# Nanobody loops against an Aquimarina acylphosphatase

A phenylalanine marks one end of this site on the Aquimarina acylphosphatase, its ring projecting from a strand beside a helix. The binder was a nanobody, numbered here sequentially along its chain. No binder was made or assayed, and all structures and outcomes are computed predictions.

Target sequence: MTKHYNITVKGIVQGVWYRKNTLEKAKQLNINGFVMNMPNGDVYVEAEGTSKQLNDLLEWCATGPEFAQVDTVSFEESHMKSFTDFEIRH

Starting nanobody: QVQLVESGGGLVQTGDSLRLSCAASGRTSSVRSMGWFRQAPGKERELVAAILLENGATYYADFAKGRFTISRDNAKNMLYLRMSSLKPEDTAVYYCAALKGQIISRRVELYDYWGQGTQVTVSS

The binder's CDR3 paired with the target strand from Val70 to Phe75, while CDR2 met the helix from target Asn55 to Ala62. Each trial was built on and compared with the best design so far, called the reference. Mutations always refer to the binder.

## Trial 1

With Ile103Ser/Ser105Arg applied in CDR3, binding was presumably reduced. Ser103 rested against target Ser74, which isoleucine had only grazed. Arg105 still touched target Thr72 but lacked the serine's hydrogen bonds to that residue and the Asp71 backbone. New contacts with target Ala62 apparently did not compensate.

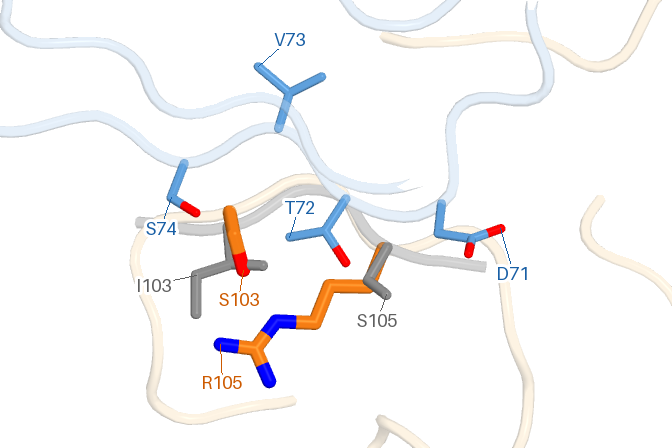
Ile103Ser/Ser105Arg near target Asp71 to Ser74, with old side chains gray, new ones orange and target residues blue. Only one of the repeated predictions is pictured each time, with dashes for its possible hydrogen bonds; the discussion ignores those that don't recur across predictions.

## Trial 2

When Ala57Gln was applied in CDR2, predicted binding weakened greatly. Glutamine lay against target Asn55 as alanine had, but binder Asn55 and Thr58 lost backbone hydrogen bonds to target Asn55 and Glu59. The longer side chain may have crowded the loop.

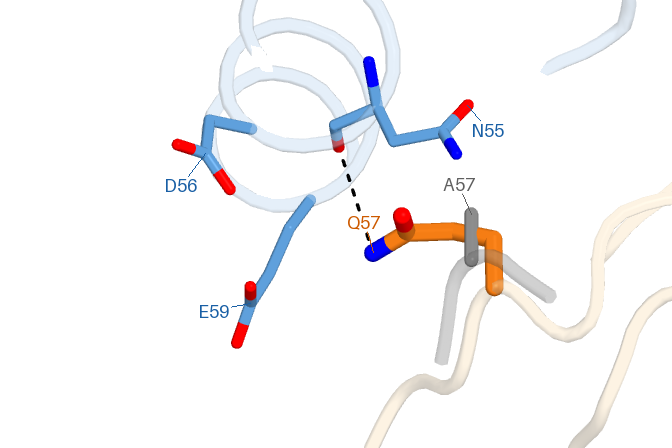
Ala57Gln beside target Asn55, Asp56 and Glu59.

## Trial 3

My guess is that Leu52Lys/Arg106Met weakened binding severely. Leu52 in CDR2 had leaned on target Phe75, and Arg106 in CDR3 had hydrogen-bonded to the Val70 and Asp71 backbone. The mutant could not be placed reliably. A charge beside the ring or the loss of a polar tip could each have been responsible.

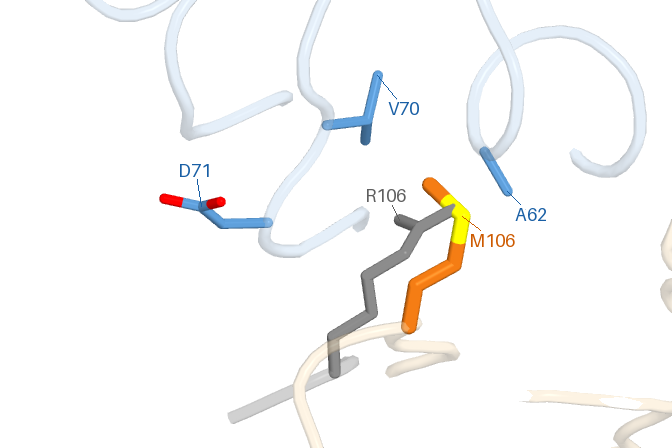
Arg106Met near target Ala62, Val70 and Asp71.

## Trial 4

Ser105Tyr/Arg106Ala in the binder: likely far poorer than the reference. Tyr105 reached across target Ala62, Val70, Asp71 and Val73, bonding to the Val73 backbone, while Ala106 gave up arginine's hydrogen bonds. The nanobody shifted, and binder Asn55 lost its hold on target Asn55. A new salt bridge from binder Lys65 to target Glu59 did not offset this.

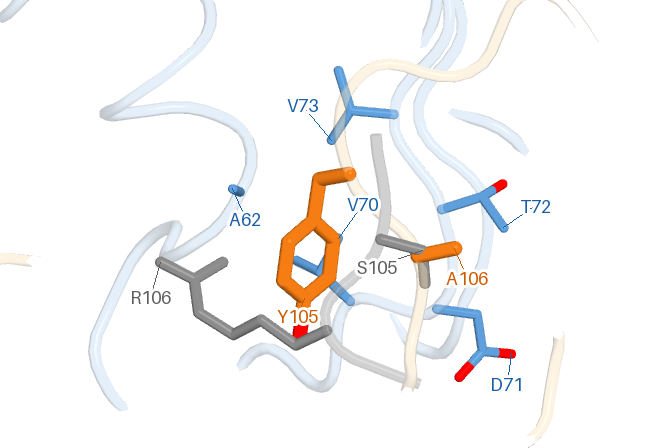
Ser105Tyr/Arg106Ala near target Ala62 and Val70 to Val73, with the old binder laid onto the new pose.

## Trial 5

With Tyr59Trp/Arg106His, the binder was expected to bind about as tightly. In CDR2, Trp59 kept tyrosine's contact with target Ala62, reached Glu59 and hydrogen-bonded to Thr63. His106 stayed paired with target Asp71 but bonded to the backbone of Ala62 instead of Val70. Binder Thr58 and Ser105 lost hydrogen bonds, so gains and losses may have cancelled. The reference stood.

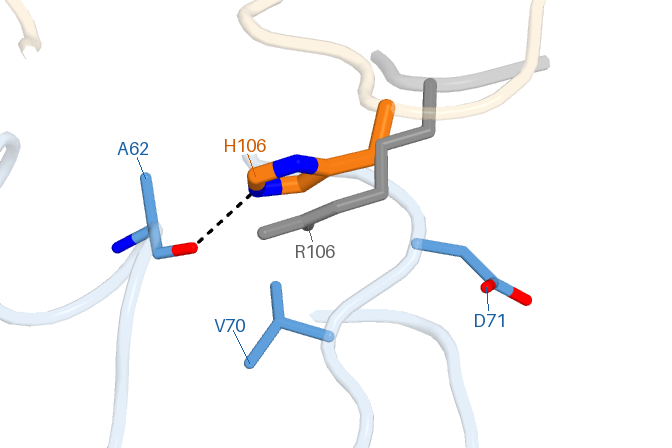
Arg106His near target Ala62, Val70 and Asp71.

## Trial 6

The Leu52Met/Ser105Arg form gripped the target much less tightly in the prediction. Methionine preserved the contact with target Phe75, but Arg105 again forfeited the serine's hydrogen bonds. Binder Arg107 gained a salt bridge to target Asp71, to no avail. Both Arg105 designs had fared poorly, casting suspicion on it without isolating it.

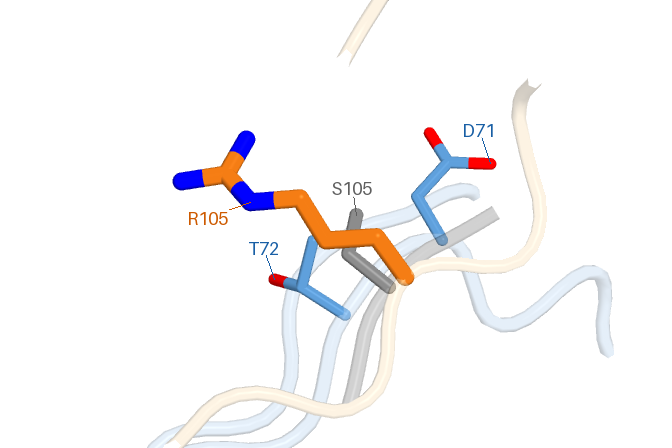
Ser105Arg beside target Asp71 and Thr72.

## Trial 7

With Ala57Thr applied, binding was presumably reduced. The side chain's contact moved from target Asn55 to Leu58 and Glu59. Its hydroxyl found no hydrogen-bond partner on the target, so it may have given up water for little return.

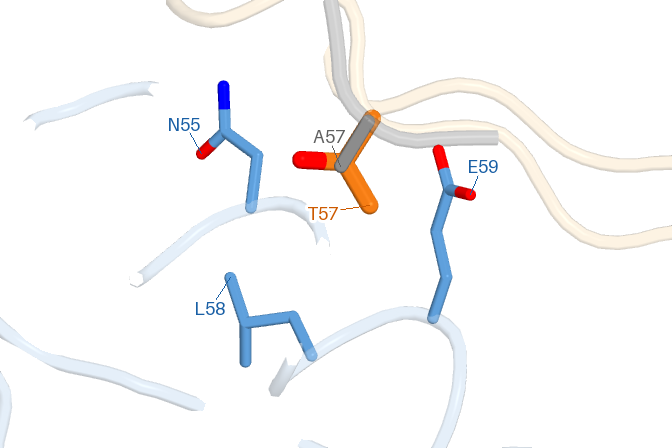
Ala57Thr among target Asn55, Leu58 and Glu59.

## Trial 8

When Arg106Phe was applied, modelled binding weakened sharply. The ring lay against target Val70 and Asp71, and the main-chain pairing survived, but the hydrogen bond to the Val70 backbone vanished. This single mutation suggested that exposed backbone here wanted a side-chain donor more than a greasy cover.

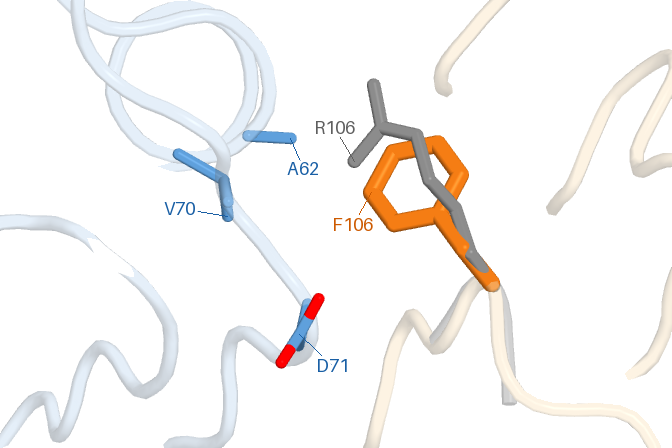
Arg106Phe near target Ala62, Val70 and Asp71.

## Trial 9

My guess is that Tyr59Gly weakened binding. Removing the ring left target Ala62 almost untouched, and a new hydrogen bond from binder Lys65 to target Thr63 did not make up for it. The aromatic surface probably mattered as cover for the helix.

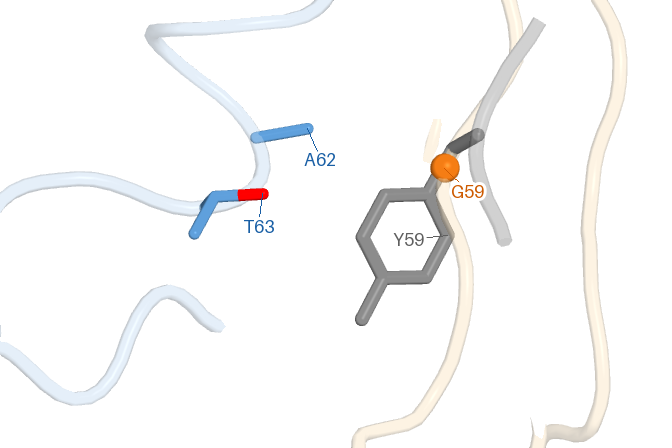
Tyr59Gly near target Ala62 and Thr63.

## Trial 10

Asn55Ser/Arg106Gly in the binder: likely poorer than the reference. In CDR2, Ser55 kept hydrogen bonds to target Asn55 but lost the packing there and the bond to Tyr5. Gly106 retained neither of arginine's backbone links, and binder Ser105 released target Thr72. Either truncation could have carried the cost.

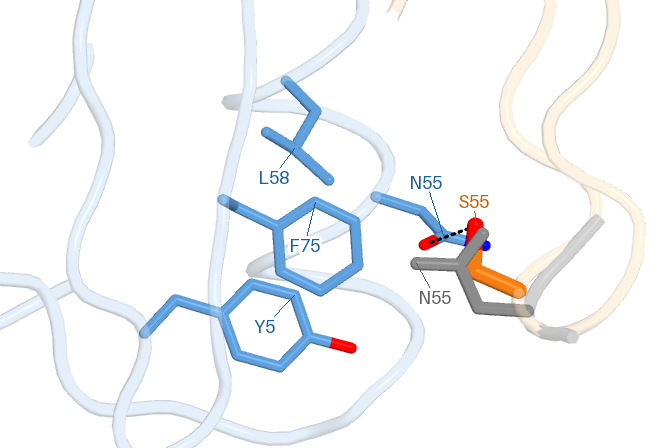
Asn55Ser near target Tyr5, Asn55, Leu58 and Phe75.

## Trial 11

With Leu110Asp, the binder was expected to bind more tightly. Both residues at this CDR3 position only skimmed target Thr72, so direct contact did not explain the gain. Elsewhere, binder Ile103 settled against Thr72, and Ile104 and Arg106 reached target Ala62, although Ser105 lost its hydrogen bonds. The loop may have seated differently. This became the reference.

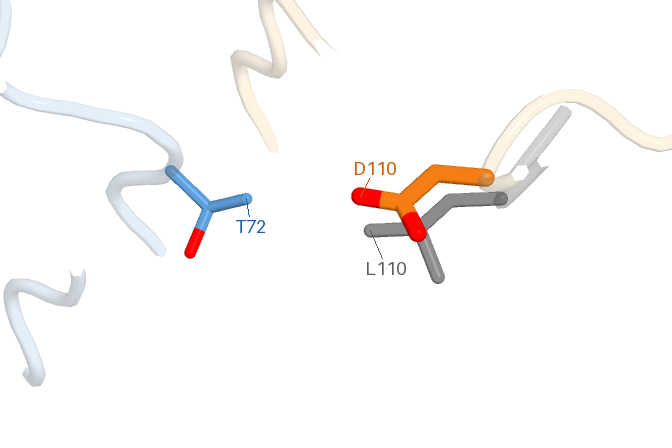
Leu110Asp near target Thr72.

## Trial 12

The Ala57Val/Ile103Glu form gripped the target more tightly in the prediction and became the reference. Val57 extended alanine's contact with target Asn55 to Leu58 and Glu59, offering a methyl where threonine had a hydroxyl. Glu103 lay over target Thr72 and Ser74 as isoleucine had, perhaps suiting that polar surface better. Binder Ser105 regained its bond to Thr72, while CDR2 lost backbone hydrogen bonds. Neither mutation could be credited alone.

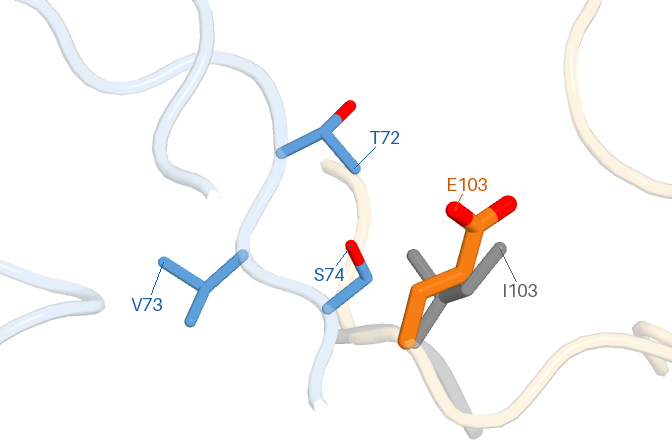
Ile103Glu over target Thr72, Val73 and Ser74.

## Trial 13

With Val57Ile/Arg106Lys applied, binding was presumably much reduced. Isoleucine touched the same helix residues as valine. Lys106 kept the hydrogen bonds to target Val70 and Asp71 and nestled against Val70, but dropped the bond to the Ala62 backbone. These modest contact changes did not explain so large a loss.

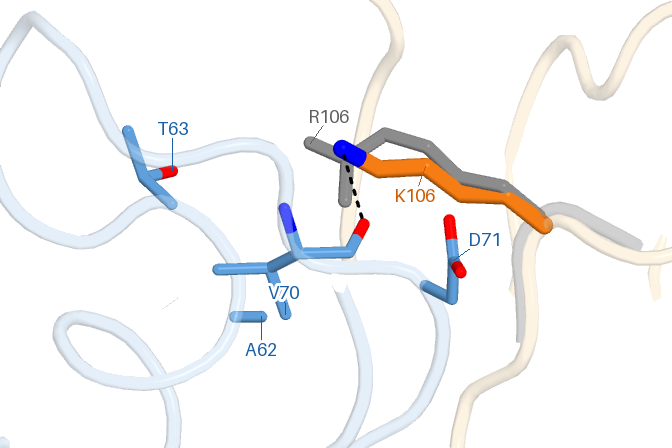
Arg106Lys near target Ala62, Thr63, Val70 and Asp71.

## Trial 14

When Asn55Tyr/Glu103Gly was applied, predicted binding weakened. Tyr55 reached target Phe75 but sacrificed the hydrogen bond to target Asn55. Gly103 no longer covered target Thr72 and Ser74, and binder Val57 slipped away from target Leu58. The added aromatic contact seemingly could not repay these losses.

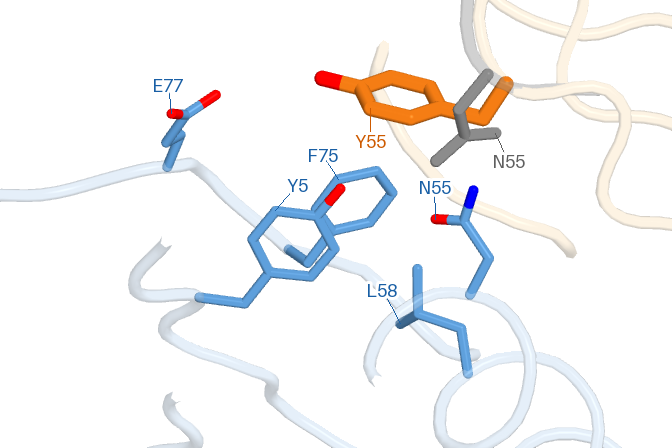
Asn55Tyr near target Tyr5, Asn55, Leu58, Phe75 and Glu77.

## Trial 15

My guess is that Glu54Val/Arg106Lys strengthened binding. In CDR2, Glu54 had made no lasting contact, whereas Val54 met target Phe75, a natural partner for a nonpolar side chain. Binder Gln102 added a hydrogen bond to the Phe75 backbone. Lys106 made the same contacts as in trial 13, which pointed toward Ile57 as the problem there and Val54 as the help here, though neither was tried alone. Both mutations entered the reference.

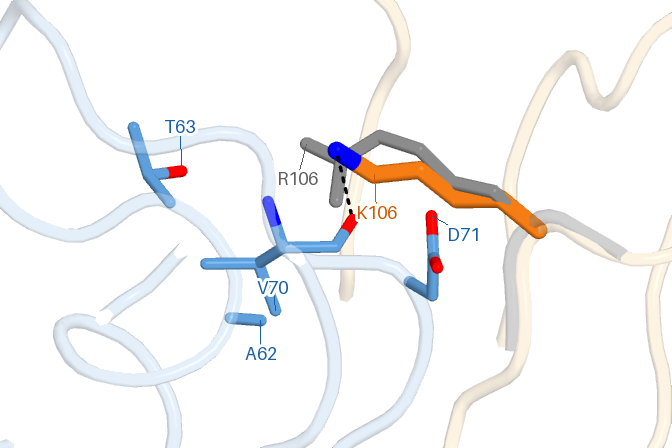
Arg106Lys beside target Ala62, Thr63, Val70 and Asp71.

## Trial 16

Gln102Asn in the binder: likely on par with the reference. The shorter CDR3 amide kept its main-chain pairing and packing with target Phe75 but lost the side-chain hydrogen bond, which therefore seemed dispensable. Gln102 was retained.

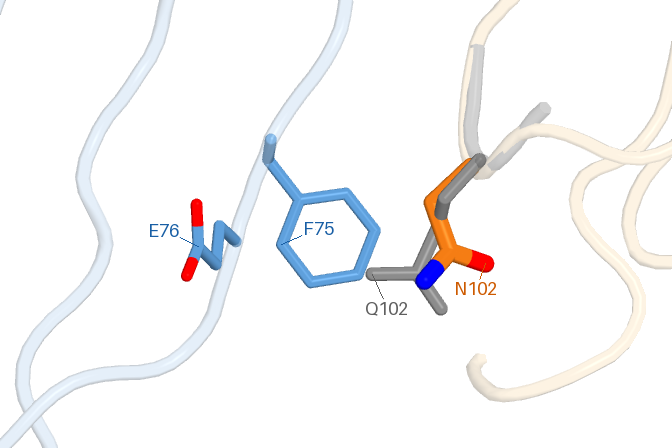
Gln102Asn beside target Phe75 and Glu76.

## Trial 17

With Thr58Ser/Tyr59Trp, the binder was expected to bind about as tightly. Ser58 lost threonine's hydrogen bond to target Glu59. Trp59 kept the Ala62 contact and again bonded to target Thr63, while binder Lys106 reached the Ala62 backbone. The exchange appeared even, and the reference stayed.

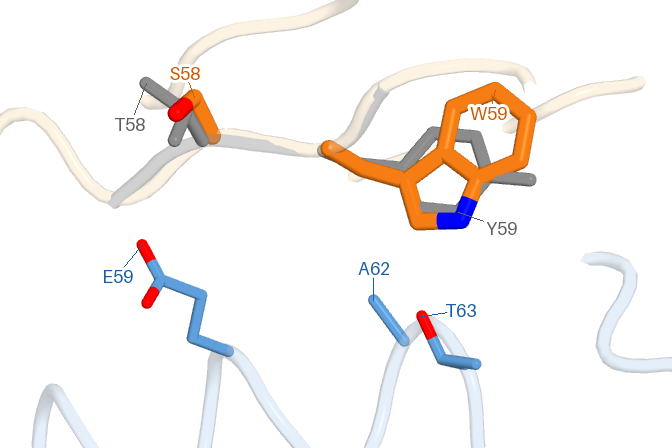
Thr58Ser/Tyr59Trp near target Glu59, Ala62 and Thr63.

## The best design and what the target favored

The best design came from trial 15 and carried Glu54Val/Ala57Val/Ile103Glu/Arg106Lys/Leu110Asp. It was predicted to bind far better than the start, with a confidently modelled interface.

Final nanobody: QVQLVESGGGLVQTGDSLRLSCAASGRTSSVRSMGWFRQAPGKERELVAAILLVNGVTYYADFAKGRFTISRDNAKNMLYLRMSSLKPEDTAVYYCAALKGQEISKRVEDYDYWGQGTQVTVSS

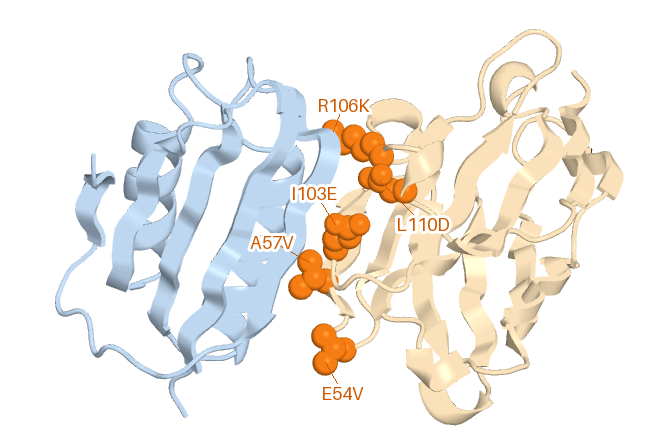
The final complex, with the target pale blue, the binder pale orange and side chains that differ from the start as orange spheres.

Along the strand, the predictions favored main-chain pairing of binder residues 102, 104 and 106 with target Phe75, Val73 and Asp71. Position 106 suited a hydrogen-bond donor such as arginine or lysine, possibly histidine. Serine suited 105, either amide served at 102, and glutamate fitted 103. Aspartate helped at 110, apparently indirectly.

Around target Phe75, the predictions favored nonpolar Leu52 and Val54. Against the helix, they favored asparagine at binder 55, compact nonpolar valine at 57, and an aromatic ring at 59 over target Ala62, with binder Thr58 bonding to target Glu59.

The clearest things to avoid were glutamine or threonine at 57, glycine at 59 and phenylalanine at 106. Isoleucine at 57, bulky residues at 105, replacements at 52 or 55, glycine or serine at 103, and methionine, alanine or glycine at 106 were also disfavored, though only as parts of double mutations.